# A nanobody against a plasmid stabilization protein

A tryptophan sits on a strand near the start of the target, a plasmid stabilization protein from Bacteroidota, with helices close by. The binder is a 121-residue nanobody. All structures and effects described here are predictions from a structural model, plausible but untested by experiment.

Target sequence: MKIVWTDFAIENLKIIFDYYATKANRKVAHKIRKQILNSIKQLIKNPESGQLEFYLEQLALNHRYILTKNYKIIYRMIDNKIVISDIFDVRQNPIKMNNEDRNKL

Starting nanobody: QVQLQESGGGLVQAGGSLRLSCAASRSISSFFDVNWYRQPPGMQRELVATIYSGGGTNYADSVKGRFTISRDRARNTVYLQMNSLKPEDTGVYYCNAERLPSTSVRVYDYWGQGTQVTVSS

Computed backbone of the complex, before any changes:
Amino acid sequence: MKIVWTDFAIENLKIIFDYYATKANRKVAHKIRKQILNSIKQLIKNPESGQLEFYLEQLALNHRYILTKNYKIIYRMIDNKIVISDIFDVRQNPIKMNNEDRNKL
Amino acid sequence: QVQLQESGGGLVQAGGSLRLSCAASRSISSFFDVNWYRQPPGMQRELVATIYSGGGTNYADSVKGRFTISRDRARNTVYLQMNSLKPEDTGVYYCNAERLPSTSVRVYDYWGQGTQVTVSS
Repeated sequence: MKIVWTDFAIENLKIIFDYYATKANRKVAHKIRKQILNSIKQLIKNPESGQLEFYLEQLALNHRYILTKNYKIIYRMIDNKIVISDIFDVRQNPIKMNNEDRNKL
Repeated sequence: QVQLQESGGGLVQAGGSLRLSCAASRSISSFFDVNWYRQPPGMQRELVATIYSGGGTNYADSVKGRFTISRDRARNTVYLQMNSLKPEDTGVYYCNAERLPSTSVRVYDYWGQGTQVTVSS
């Protein structure tokens, strides 16, 4: 299966990187980004390994997630593609997960 | 492949200014984050400034208010304007461009060869 990022997911990954680059240093930011990217790489091998995302159930789009550190990697399987829809910090209120920009392709 | 070439380095007295350029062989304006690093004599390379693909910027605390990173999309060039230079700004300055394509999990990462900046007291 192929990976496709939404613009929303790419922007959230950049926000995560900037957070660690500012609050710690860029070495830590690179480490966190690498961990997220490696988790997505493993998802290519097992696309159905993620759990269904309860907080997006009302969208009826079969959102799934895997966890790495404090982040949910939220994705969908569409037309033999793994669409990375969000990188969500689980320390936030889960209601914030509902963002209309996530569903843009 | 993207090739990066730095220019604009040189010898300058403390309090002076230089503008560094990072010219790319291909367009980098809309898809790459571009970083300036420096390596002071006998020290490790350190991050100085970033301009993100979306246009945002970030600076090391040691250069905030003195350095400005900017992008000229038409020329495929990123600039580092360095004002109020100090002897501790001396070092080799490197340009780095990074991209995560929307269909990949691989960060593409390119480096220039560096340009020397020497600030005399």

Numbering runs sequentially along each chain, without an antibody scheme. Substitutions are always in the nanobody, and each variant is compared with the baseline, the best design so far.

## The three CDR loops

The starting nanobody has no reliably modelled position on the target, so its contacts are unknown. Is predicted binding better after N58K in CDR2 and S102Y in CDR3? No, it is worse. The added positive charge and aromatic ring leave the placement uncertain, and no contacts explain the decline.

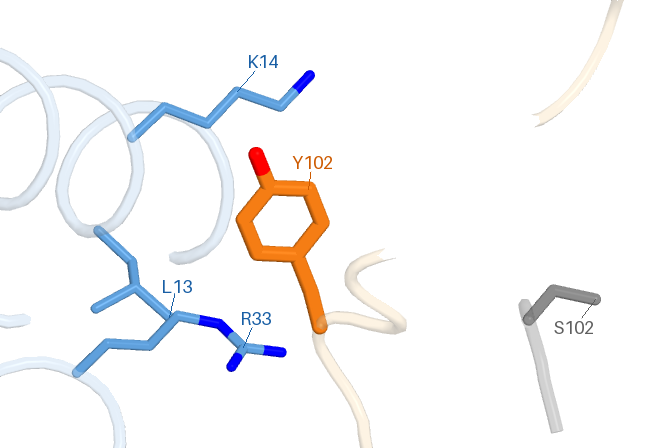
S102Y near target L13, K14 and R33, with the old binder overlaid on the new pose; old side chains are gray, new ones orange and target residues blue. Each close-up shows one of several predicted models, with close polar atoms joined by dashes; only those that persist from model to model count as bonds in the text.

Is the variant with N35D in CDR1 and T50D in CDR2, again at positions without known contacts, predicted to be the better binder? No, it is predicted worse. Both substitutions add negative charge, but the complex stays unresolved and the cause is unclear.

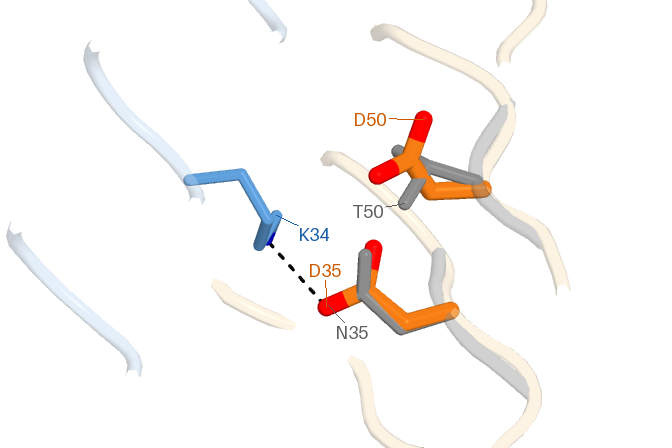
N35D and T50D near target K34, with the old binder overlaid on the new pose.

Is T50I in CDR2, with S102D and S104K in CDR3, worth pursuing for binding? No, it is expected to bind worse. Neither the old residues nor the new have dependable contacts, so the starting design remains the baseline.

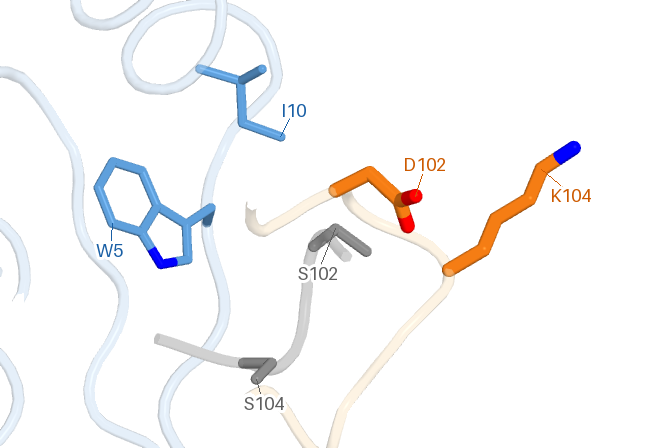
S102D and S104K beside target W5 and I10.

## CDR3 and the end of CDR1

V105 in CDR3 also has no known partner. Is V105T predicted to enhance affinity, reduce it or leave it alone? It enhances predicted affinity greatly and becomes the baseline. The nanobody now has a credible pose, with T105 against target K41. Threonine keeps valine's shape but adds a hydroxyl, which may suit a lysine neighbour, though this contact hardly explains so large a gain.

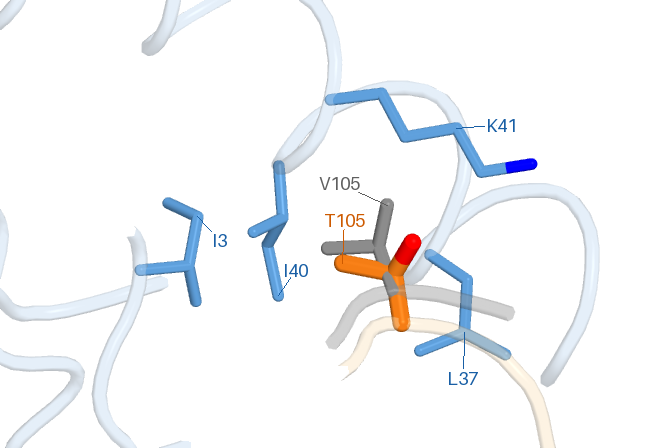
V105T among target I3, L37, I40 and K41.

The nanobody's V107 rests against target R33. Is V107E a favourable change for binding? No, it is predicted to be strongly unfavourable. Glutamate could in principle pair with arginine, yet the pose becomes unreliable. A compact, nonpolar side chain may fit here better than a charged one.

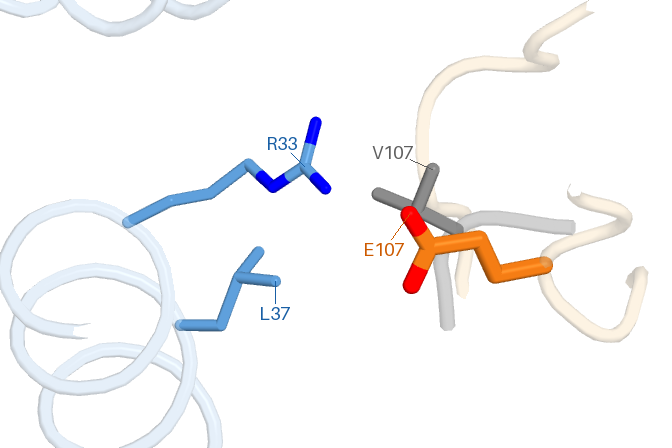
V107E near target R33 and L37, overlaid on the earlier pose.

The nanobody's N35 hydrogen-bonds to target K14, and its L100 lies against target W5 and I10. Is predicted binding better after N35S and L100F? No, it is far worse, and the model can no longer place the nanobody. Serine may be too short for the hydrogen bond, or phenylalanine too bulky for leucine's space.

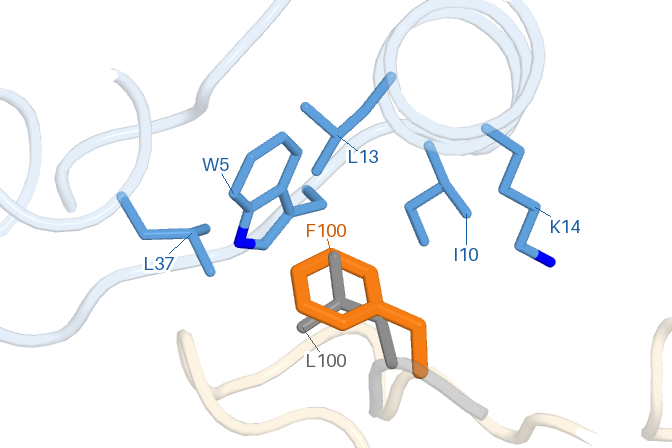
L100F beside target W5, I10, L13, K14 and L37.

Next to L100, the nanobody's P101 grazes target W5, and S104 makes a hydrogen bond to W5 involving backbone. Is the variant with L100I, P101M and S104V predicted to bind better? No, much worse, with no trustworthy pose. Two new side chains branch near the backbone and proline's rigidity is gone, any of which could distort the loop.

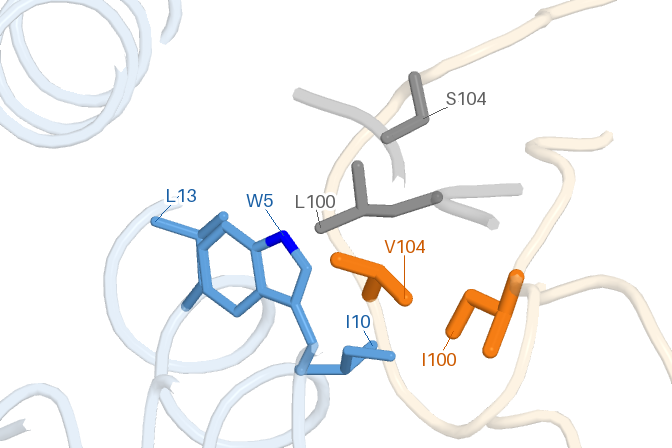
S104V and L100I near target W5, I10 and L13, overlaid on the earlier pose.

Is P101L alone, replacing that light touch on target W5, worth pursuing? No, it is expected to bind far worse, and the placement is again uncertain. Since proline makes so little contact, its likely job is to hold CDR3 in shape.

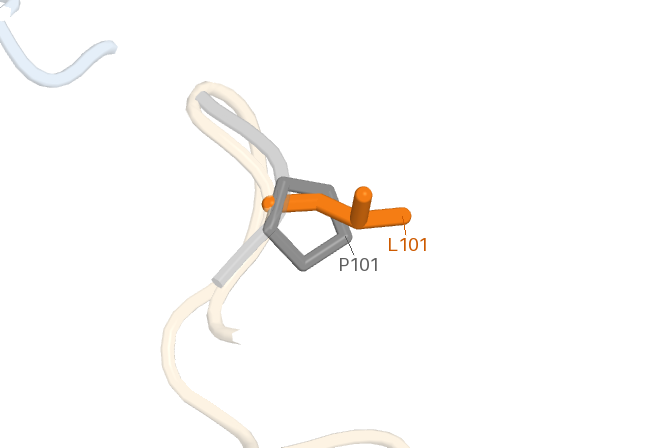
P101L, with no target residue close enough to be drawn.

## CDR2 and CDR3

N58 in CDR2 just brushes target D18. Does N58Y raise predicted affinity, lower it or have no effect? It lowers it sharply, leaving no dependable pose. A large ring may be hard to accommodate here, but the slight original contact explains little.

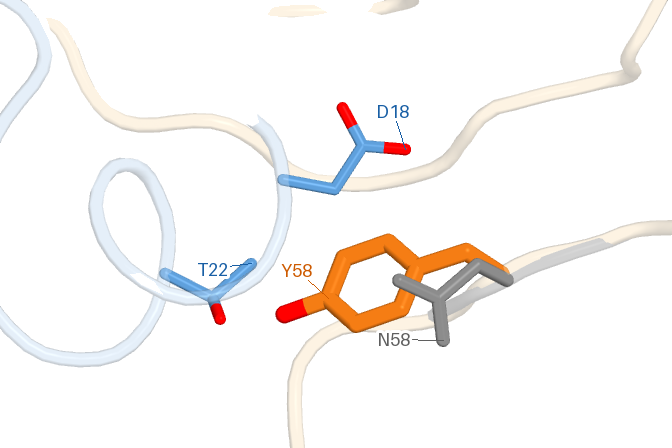
N58Y near target D18 and T22, overlaid on the earlier pose.

The nanobody's S102 makes a backbone-to-backbone hydrogen bond with target W5, and its T105 touches target K41. Is S102Y with T105V favourable? No, the pair is predicted to be very unfavourable, and the pose is unresolved. Restoring valine undoes the earlier helpful substitution, so tyrosine need not be the cause.

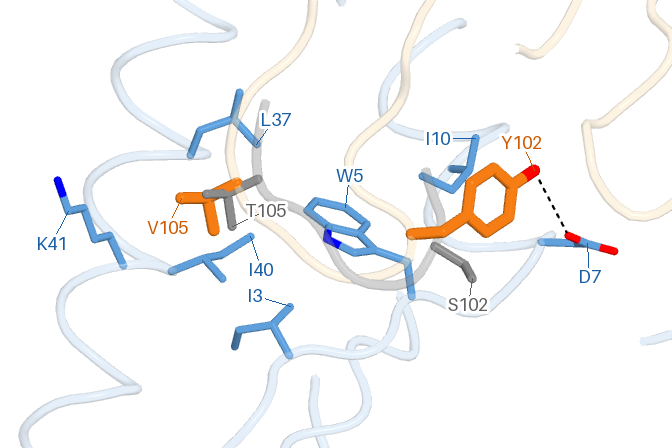
S102Y and T105V with target I3, W5, D7, I10, L37, I40 and K41.

Is predicted binding better after V107Y, which replaces the valine against target R33? No, it is far worse, with no reliable placement. Tyrosine and glutamate are both longer and more polar than valine, which suggests that this spot prefers a small hydrophobic residue.

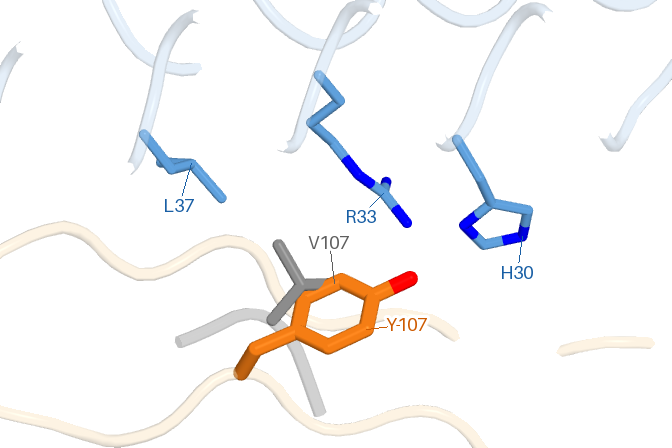
V107Y near target H30, R33 and L37, overlaid on the earlier pose.

Is L100P, at the leucine touching target W5 and I10, predicted to give the better binder? No, a much poorer one, whose position is in doubt. Proline shortens the side chain and restricts the backbone. Every variant replacing L100 fares badly, pointing to a specific fit, though only this one tests it alone.

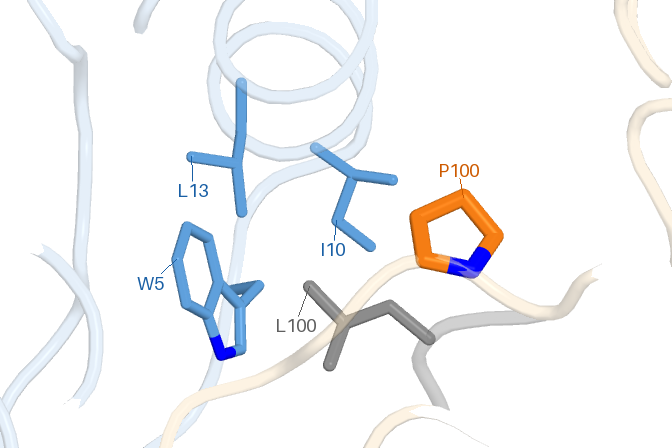
L100P near target W5, I10 and L13, overlaid on the earlier pose.

G54 in CDR2 has no consistent target partner, while S102 in CDR3 bonds to target W5 through the backbone. Is G54R with S102R worth pursuing? Yes, it is expected to bind far better, and both substitutions enter the baseline. R54 lies against target D7 and forms a salt bridge with E11. R102 keeps the backbone bond, adds a salt bridge to target D7 and touches target L105. Long, positive side chains probably complement this acidic patch, although their separate contributions are unknown.

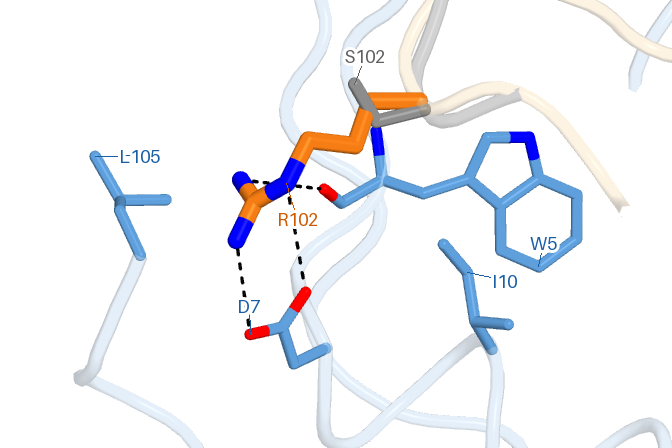
S102R with target W5, D7, I10 and L105.

## The loops facing the target's strand and helices

The nanobody's Y52 leans on target K14 and hydrogen-bonds to D18, while its T103 skims target I3 and V4. Are Y52K and T103R together predicted to strengthen binding, weaken it or be neutral? They weaken it greatly, and no clear pose remains. Lysine may be repelled by target K14 where the ring fitted, or arginine may crowd the strand.

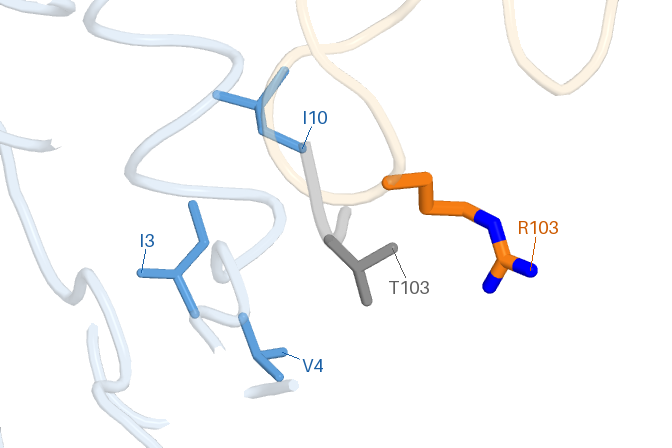
T103R near target I3, V4 and I10, overlaid on the earlier pose.

The nanobody's R54 and R102 pair with target E11 and D7, and its N58 lightly touches target D18 and T22. Is the combination R54K, N58L and R102M favourable? No, it is predicted to be highly unfavourable, although the pose remains credible. K54 bridges to target D7 instead of E11, and L58 rests against target D18. M102 keeps the backbone bond to target W5 but loses the D7 salt bridge and the L105 contact. Poorer charge pairing is a plausible cause, but no substitution is isolated.

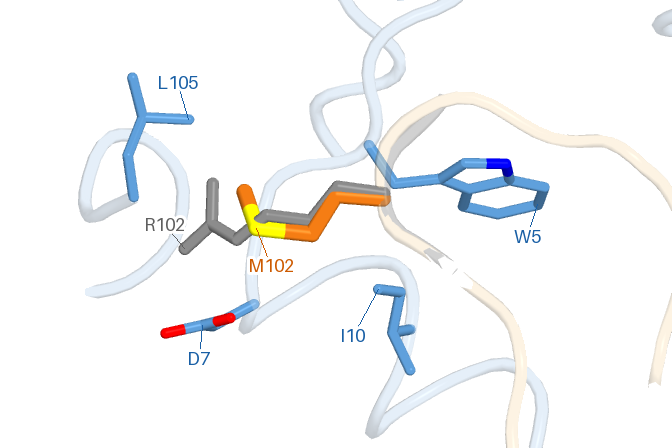
R102M with target W5, D7, I10 and L105.

D33 in CDR1 lies against target K14, T105 in CDR3 touches target K41, and the neighbouring R106 has no stable partner. Is predicted binding better after D33N, T105V and R106E? Yes, it is better, and all three are kept. E106 forms a salt bridge with target K41, V105 nestles against target I3, I40 and K41, and N33 only grazes target F17 and R26.

The pose also shifts. The nanobody's S29 and S30 gain backbone hydrogen bonds to target K14, and its F32 reaches target L13. Its N35 lets go of target K14, Y37 of target R26, and L47 of target D18. Reversing the charge beside target K41 may help, but the credit is shared. Threonine's earlier advantage over valine seems to depend on context.

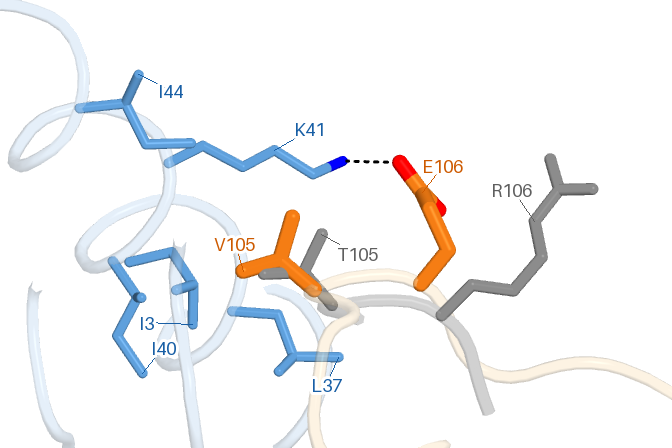
T105V and R106E among target I3, L37, I40, K41 and I44.

## What this target wants

That variant is the best overall, predicted to bind far better than the start, with a confidently modelled interface. It carries D33N, G54R, S102R and R106E, with position 105 back to valine.

Final nanobody: QVQLQESGGGLVQAGGSLRLSCAASRSISSFFNVNWYRQPPGMQRELVATIYSRGGTNYADSVKGRFTISRDRARNTVYLQMNSLKPEDTGVYYCNAERLPRTSVEVYDYWGQGTQVTVSS

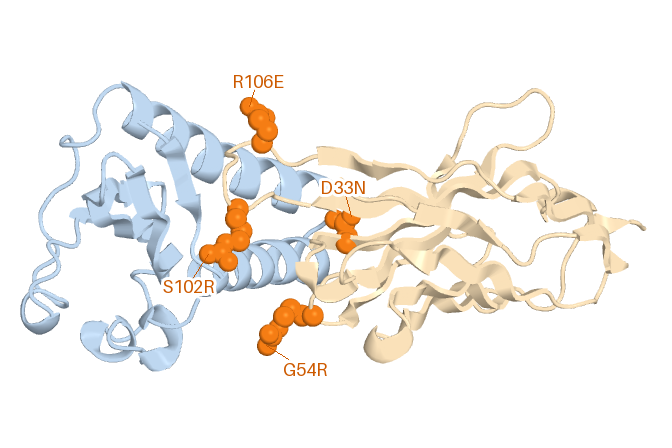
The final complex, with the target pale blue, the nanobody pale orange and side chains that differ from the start as orange spheres.

The predictions favor a CDR3 shaped around target W5, with leucine at 100, proline at 101, and backbone hydrogen bonds at 102 and 104. They favor matched charges: nanobody R102 with target D7, E106 with target K41, and E98 with target R33. Small branched side chains suit position 105, near target I3, I40 and K41, and valine suits 107, against target R33.

Along the target's helices, the model favors aromatic rings at nanobody F32 and Y52, both touching target F17. The nanobody's S29 and S30 hydrogen-bond to target K14, and its N35 and T50 to target R26. Its S53 and R54 bond to target D18, with R54 now lying against I15 instead of pairing with E11.

The predictions argue against replacing L100 or P101, putting a long or polar residue at 107, or placing tyrosine at 58. Less certainly, since they are tested only in combinations, they discourage giving up Y52 or the arginines at 54 and 102.